# Mutations in a minibinder against the VPS9 domain of ANKRD27

Target, the VPS9 domain of human ankyrin repeat domain-containing protein 27: ASEDAAFNKITRSLQDLQQKDIGVKPEFSFNIPRAKRELAQLNKCTSPQQKLVCLRKVVQLITQSPSQRVNLETMCADDLLSVLLYLLVKTEIPNWMANLSYIKNFRFSSLAKDELGYCLTSFEAAIEYIRQGSLSAKP

Starting binder, 65 residues: MRKILSPKAREILKEFLRVQRLYSKEYKEAKNKGDKKLLEKLDKKYDKIFDGLRREFREEIRKNR

Here is the predicted structure of the unmutated complex.
Amino acid sequence: ASEDAAFNKITRSLQDLQQKDIGVKPEFSFNIPRAKRELAQLNKCTSPQQKLVCLRKVVQLITQSPSQRVNLETMCADDLLSVLLYLLVKTEIPNWMANLSYIKNFRFSSLAKDELGYCLTSFEAAIEYIRQGSLSAKP
Amino acid sequence: MRKILSPKAREILKEFLRVQRLYSKEYKEAKNKGDKKLLEKLDKKYDKIFDGLRREFREEIRKNR
């Protein structure tokens, strides 16, 4: 509860954030509106597995391109994180810390060892970057 | 140049993806053979490896603050 309030205070202060401010490359921005709509469904997911699938779908949408195929192996981690940072700030989810705790306390199946684990870890890194105030020091 | 991740954190994520590919390949081969005992062994092996990588990663991303 207090962790979520602190996180929300930071993201609220960043509502004017633009993709260019954090270096989101144009080839990853095409599907951001779809990715944002998918991420906005997170609180409608009723199980940790469904929430993980939601996070994977967000990442999959980011890597889709009408002009080229991109996948997690070819995408620079900083490029992925830049899009996730933008989405975390612009998608108003009041309980990110609670969602993260809920997912992490669940014992994962073998599917969590694949792309789902990487997606979760990537979101954790982005959330931590925001929590530390690193975006607030920009511009 | 954007520096969201430290060089060490970036290398841990690269290792995560490399290990994920190995796990996926070994799991698919064992599943195609129907070898349930091998699937269980692979899950135990890779659980330990992934838990270690996630722990190292969390430690590394928290250091920068």

The binder laid an N-terminal loop and two helices across a mostly helical site. Its loop residue I4 sat among target L81, S82, L85 and Y129. Helix 1 ran from target D78 past Y118 to the K113–E115 loop, and helix 2 faced target T121, E124, A125 and E128. Below, residues belong to the binder unless assigned to the target. All structures and binding outcomes were computational predictions, and none was measured in an assay.

## The N-terminal loop and the two helical faces

In trial 1, Y23F/R54Q/F57Y had a neutral predicted influence on binding. In helix 1, F23 still lay against target K113 and also reached target S110. In helix 2, Y57 kept the packing on target T121 and A125, while position 54 remained marginal. The aromatic rings may have mattered more than their hydroxyl groups. The starting design was retained.

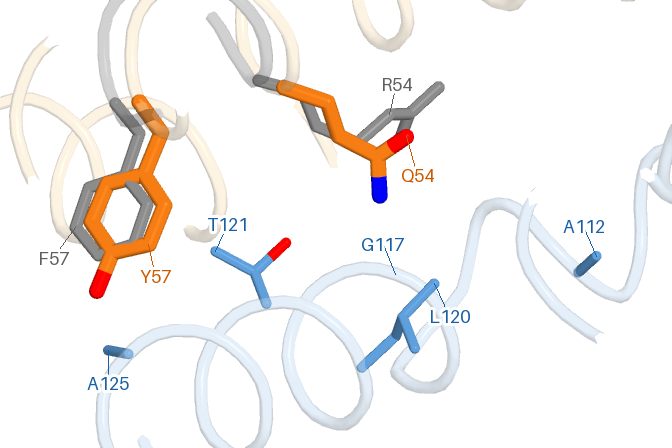
F57Y and R54Q near target A112, G117, L120, T121 and A125, with old side chains in gray, new ones in orange and target residues in blue. The close-ups each come from a single predicted structure, whose polar contacts are dashed; some don't hold up in repeat predictions, and the text doesn't count them.

With I4K/F57H/R62H, in trial 2, predicted binding went down. No reliable pose emerged, so the new contacts were unknown. A charge in the largely nonpolar pocket around I4 could have been costly, as could a more polar ring against target T121 and A125, but neither change was isolated.

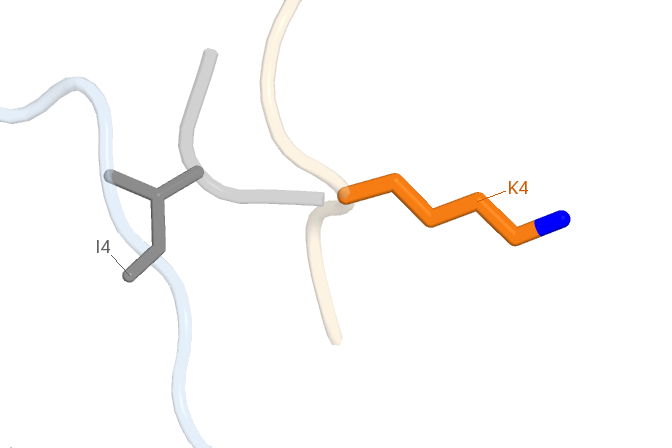
I4K, with the old binder laid onto the new pose and no target residue close enough to draw.

The predicted outcome of R2Y/L13Y/R54L, in trial 3, was no real change in binding. R2 had rested on target I22, and L13 on target Y118 and T121. The variant could not be placed with confidence, which made this weak evidence that either site accepted tyrosine. It was not carried forward.

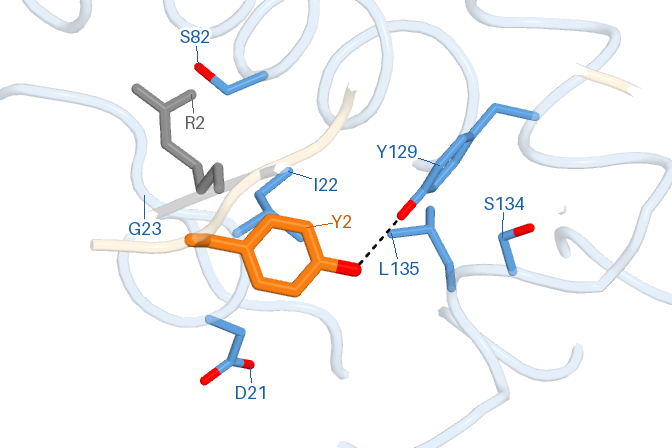
R2Y with target residues including D21, I22, Y129 and L135.

Trial 4 assessed I4R/L13W/Q20A, and the verdict was a predicted loss. The mutations put a charge at position 4, enlarged the side chain facing target Y118 and T121, and removed the glutamine that had hydrogen-bonded to the backbone of target E115. The pose was too uncertain to show which mattered.

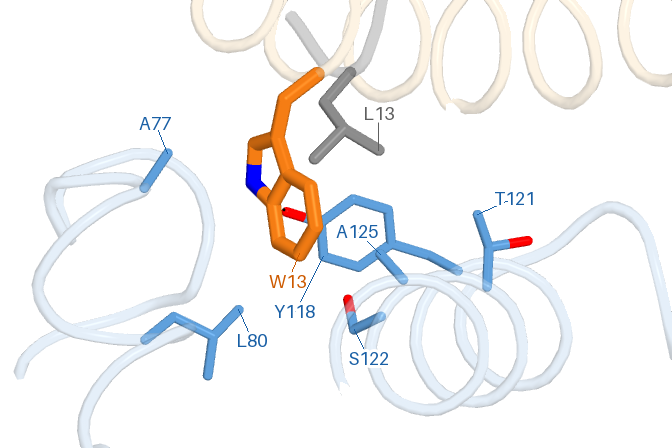
L13W with target A77, L80, Y118, T121, S122 and A125.

In trial 5, K3Q/L17R/R54T was predicted to stabilize the complex and became the best design so far. In helix 1, R17 preserved leucine's packing on target L72 and Y118, presumably through its aliphatic stem. Positions 3 and 54 only grazed the target before and after. Elsewhere, R2 reached target L135 and the R62 backbone bonded to target Q132, while the I4 backbone lost its bond to target D78. No single mutation could be credited.

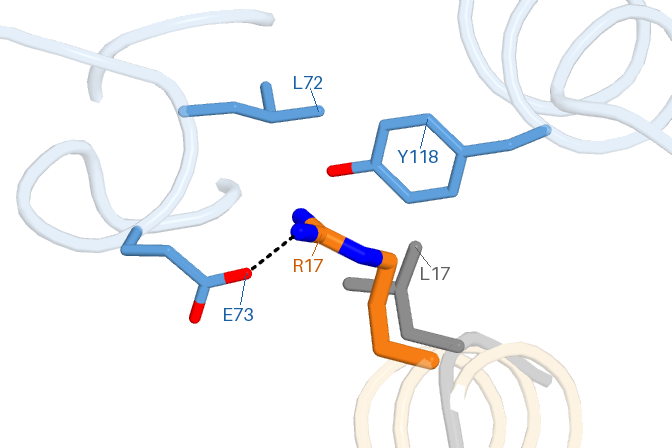
L17R beside target L72, E73 and Y118.

For the binder carrying R10N/L13P/D47V, in trial 6, predicted association was disfavored relative to the best design so far. Asparagine could not retain the salt bridge from R10 to target D78, and proline may have distorted helix 1 where L13 had met target Y118. D47 had been peripheral. Without a dependable pose, these explanations remained inferences.

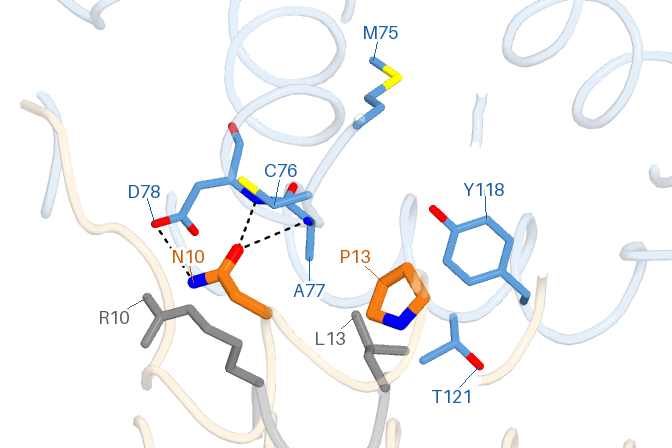
R10N and L13P with target M75, C76, A77, D78, Y118 and T121.

## The binder's ends and the edges of the site

In trial 7, R2P slightly disfavored predicted binding. In the N-terminal loop, R2 had lain against target I22 and L135 and hydrogen-bonded to target Y129 and the backbone of target S134. Proline, short and lacking a donor, only brushed target I22 and K138, and the L5 backbone lost its bond to target D78. New contacts, including a hydrogen bond from R17 to target Y118, may have softened the loss.

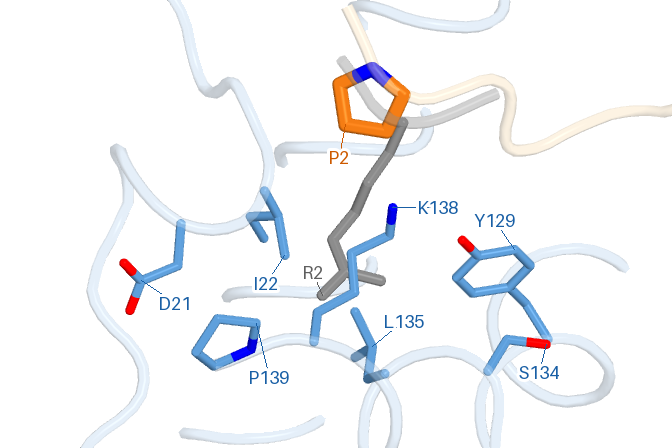
R2P with target residues including I22, Y129, S134, L135 and K138.

With R17K/R21K/I61V, in trial 8, predicted binding fell sharply. R17 had covered target L72 and Y118, R21 had paired with target E73, and I61 had rested on target E124, A125 and E128. Each substitution was conservative, yet together they left no trustworthy pose, and the old contacts did not explain so large a loss.

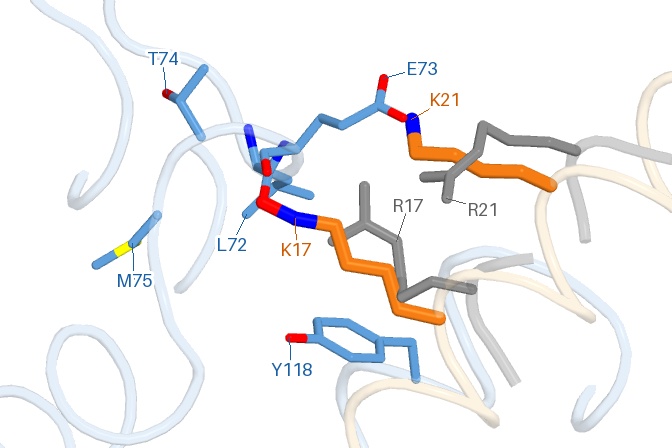
R17K and R21K with target L72, E73, T74, M75 and Y118.

The computed outcome of R2M, in trial 9, was a loss of binding. Methionine made contact with target I22, Y129 and K138 but lacked arginine's hydrogen bonds to target Y129 and S134. Farther away, F16 left target G117 and Y118. A long nonpolar side chain apparently could not stand in for arginine, although the change at F16 may also have contributed.

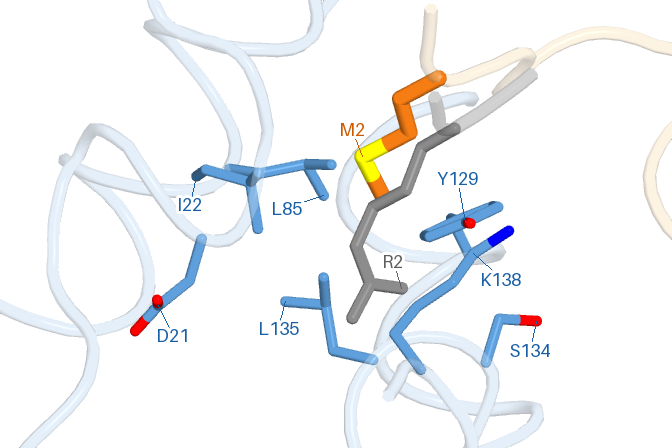
R2M with target residues including I22, Y129, S134 and K138.

Trial 10 evaluated R2M/I4N/R62N, with a verdict of a large predicted loss. Besides repeating R2M, it put a small polar amide in place of the isoleucine packed against target L81 and L85, and shortened the side chain that had lain on target E128. Poorer filling of the pocket was a plausible cause, but the binder's placement was unreliable.

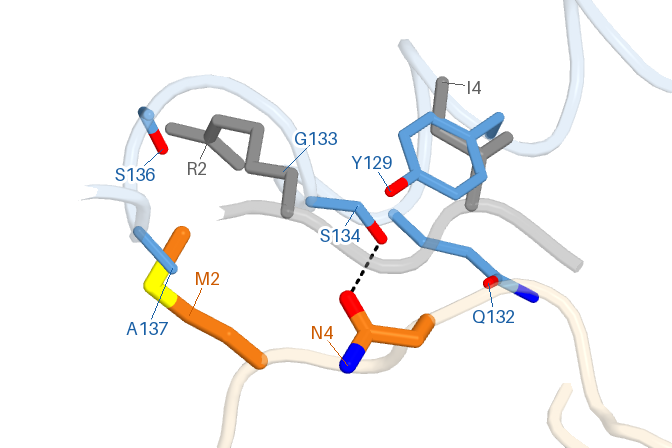
R2M and I4N, with the old binder laid onto the new pose, near target Y129, Q132, G133, S134, S136 and A137.

In trial 11, M1S was predicted to stabilize the complex greatly and gave the new best design so far. Neither methionine nor serine at the N-terminus touched the target consistently. F16 gained packing on target T121, and Y23 on target A112, but these distant changes did not readily explain the size of the gain.

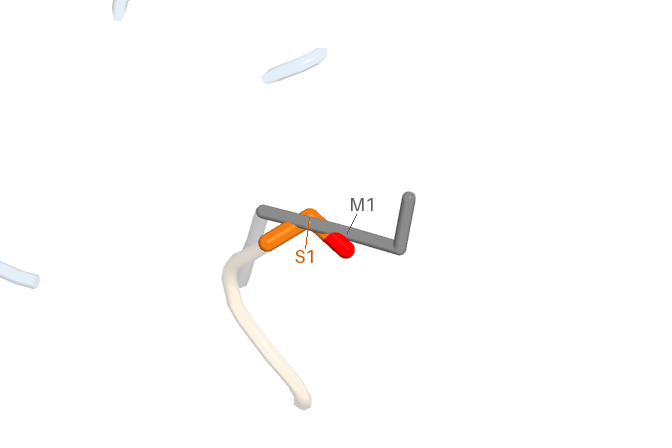
M1S, with no target residue close enough to draw.

## The surface around target Y118 and the neighboring pocket

For the binder carrying L13E/D51Y/R58H, in trial 12, modelled association was weaker than for the best design so far. E13 stayed against target Y118 and added a hydrogen bond to it. In helix 2, Y51 exchanged a salt bridge with target R107 for packing on target F108, and H58 replaced the bridge to target E124 with a hydrogen bond. R21 also lost its bridge to target E73. The new contacts seemingly did not make up for the lost ion pairs.

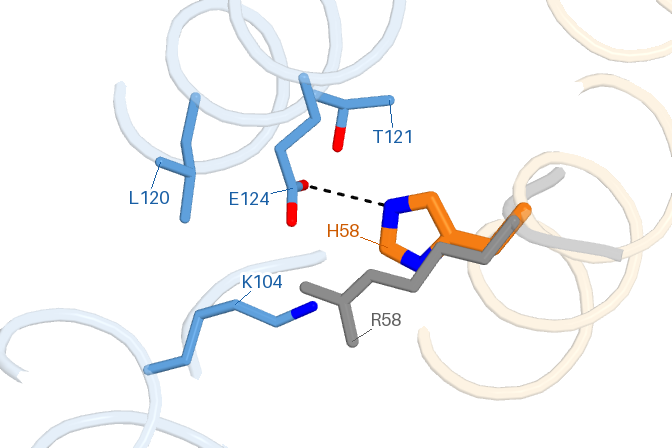
R58H beside target K104, L120, T121 and E124.

In trial 13, I4V/R21K/D47Y disfavored predicted binding. The smaller V4 still touched target L81 and Y129 but no longer reached target S82 or L85. K21 maintained the salt bridge to target E73, while Y47 traded a hydrogen bond to the backbone of target S110 for packing on target F108 and S109. An underfilled pocket was one possible cause, though it was not tested alone.

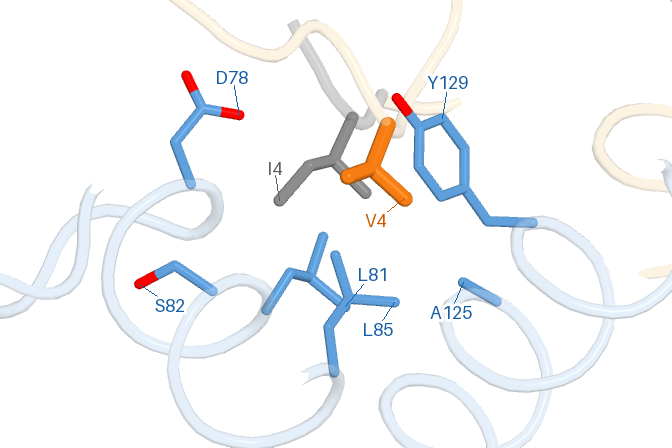
I4V among target D78, L81, S82, L85, A125 and Y129.

With R17K, in trial 14, predicted binding stayed about level. Lysine remained on target Y118 but gave up the contact with target L72 and the salt bridges that R17 by then made with target E73 and E115. Those bridges may have contributed little, or been offset by new bonds from R2 to the backbone of target D21 and I22. R17K alone was therefore unlikely to explain trial 8. Arginine was kept.

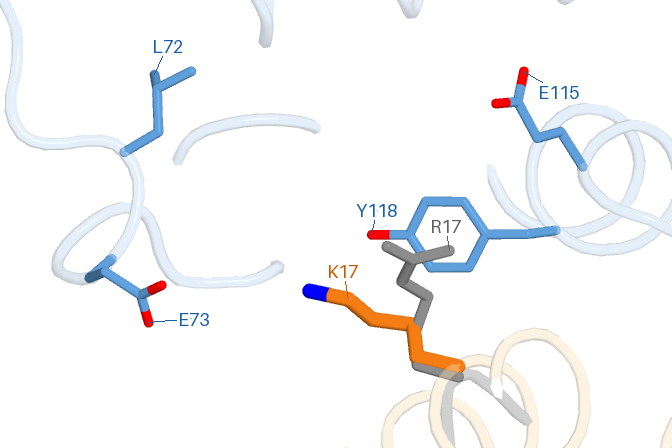
R17K beside target L72, E73, E115 and Y118.

The expected outcome of Q20D/R21K/F50V, in trial 15, was a loss of binding. Q20 had rested on target A112 and E115, whereas D20 sat near the like charge of target D114. K21 no longer held target E73, and V50 lost phenylalanine's contact with target A112. Repulsion, the missing salt bridge and reduced packing could each have contributed.

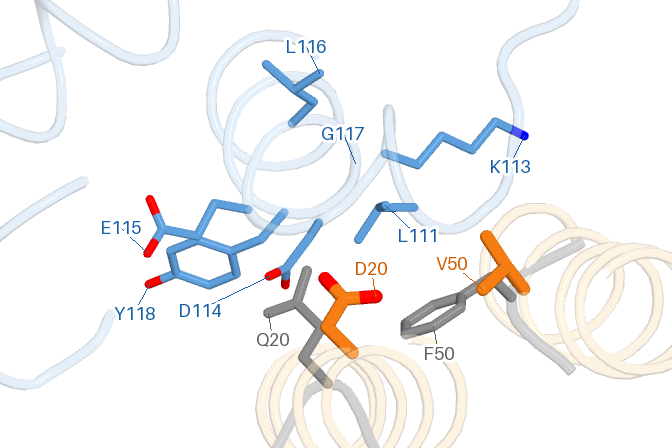
Q20D and F50V with target L111 and K113 through Y118.

Trial 16 examined L5V/F16T/R58Q, and the verdict was a large predicted loss. V5 touched target L81 but lacked the backbone bond to target D78. F16 had spanned target G117, Y118 and T121, whereas the small, polar threonine made no lasting contact. Q58 kept only a hydrogen bond to target E124 in place of a salt bridge. Weakening the loop and both helices at once may have accounted for the severity.

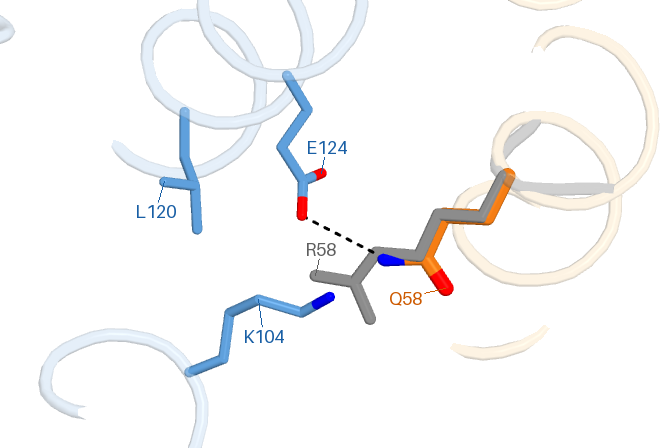
R58Q beside target K104, L120 and E124.

In trial 17, R10N was predicted to destabilize the complex. R10, early in helix 1, had formed a salt bridge with target D78, while the shorter, neutral asparagine only skimmed target A77. New hydrogen bonds from S1 and R2 did not compensate. As a single mutation, this suggested that a positive charge within reach of target D78 was valuable.

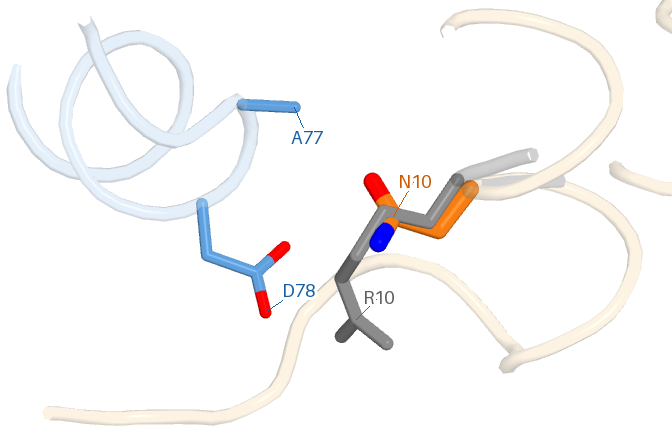
R10N beside target A77 and D78.

For the binder carrying F16L, in trial 18, predicted association was less favorable than for the best design so far. Leucine scarcely reached target Y118 and T121 and lost the ring's contact with target G117. Along the same helix, R17, R21 and Y23 parted from target L72, E73 and A112, respectively. In this background, the broad ring appeared to help seat helix 1.

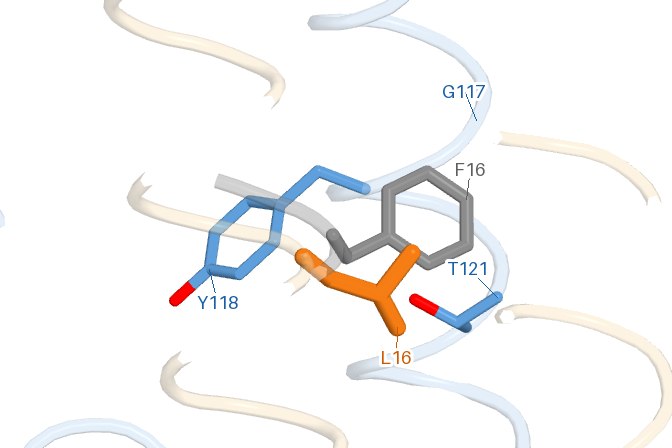
F16L beside target G117, Y118 and T121.

In trial 19, I4Y/F16I/Q20D favored predicted binding and became the best design so far. Y4 kept isoleucine's packing on target L81, S82, L85 and Y129, extended it to target I22 and hydrogen-bonded to that residue's backbone. Its own backbone regained the bond to target D78. I16, like leucine before it, made only glancing contact.

D20 lay against target A112, K113 and E115 and hydrogen-bonded to the target backbone from D114 through Y118. There a target loop enters a helix, and the carboxylate probably capped its exposed amide groups. The same aspartate had not made these bonds in trial 15, alongside R21K/F50V, so its fit seemed to depend on context. Y4 and D20 plausibly outweighed the lost ring at position 16, but their contributions were not separated.

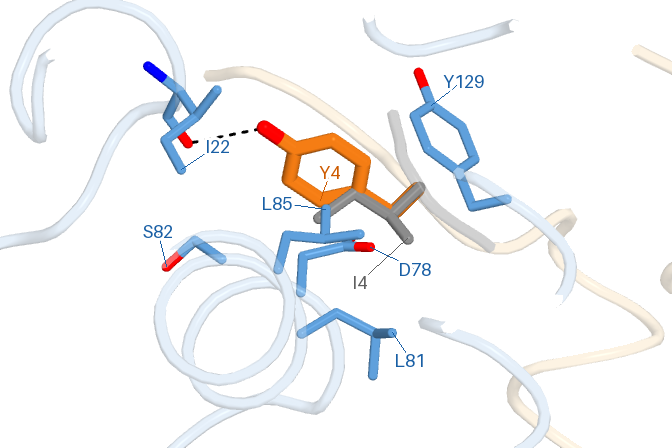
I4Y among target I22, D78, L81, S82, L85 and Y129.

## The interface as a whole

The best design overall came from trial 19. It carried M1S/K3Q/I4Y/F16I/L17R/Q20D/R54T, had a confidently modelled interface and was predicted to bind far better than the starting binder.

Final sequence: SRQYLSPKAREILKEIRRVDRLYSKEYKEAKNKGDKKLLEKLDKKYDKIFDGLTREFREEIRKNR

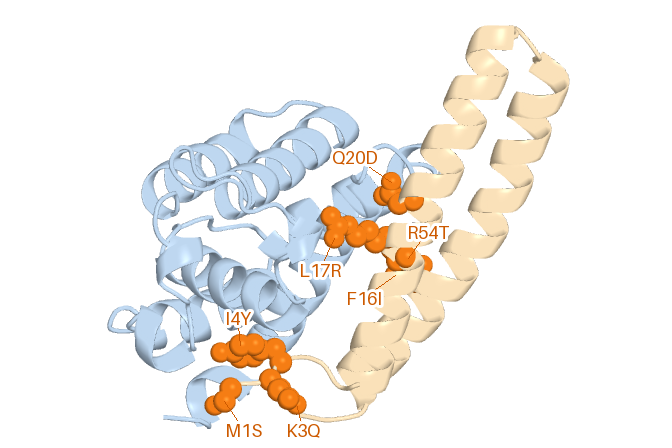
The whole final complex, with the target in pale blue, the binder in pale orange and side chains that differ from the start as orange spheres.

The predictions favored a large, uncharged side chain at position 4, isoleucine or tyrosine, in the pocket lined by target L81, L85 and Y129. Around it they favored R2 for hydrogen bonding, R10 opposite target D78 and, for unclear reasons, serine over methionine at position 1. Along helix 1, the best design placed L13 on target Y118 and T121, D20 against the backbone of target D114–Y118, and an aromatic ring at position 23. Position 17 accepted arginine or lysine. Helix 2 supplied hydrophobic packing through F50, F57 and I61, and a salt bridge from R58 to target E124, although none of these was varied alone.

The predictions disfavored removing the charge at position 10, placing methionine or proline at position 2, and shrinking F16 without new contacts to compensate. On the weaker evidence of combined mutations, they also argued against charged or small residues at position 4, proline, glutamate or tryptophan at position 13, and trimming the contact residues of helix 2.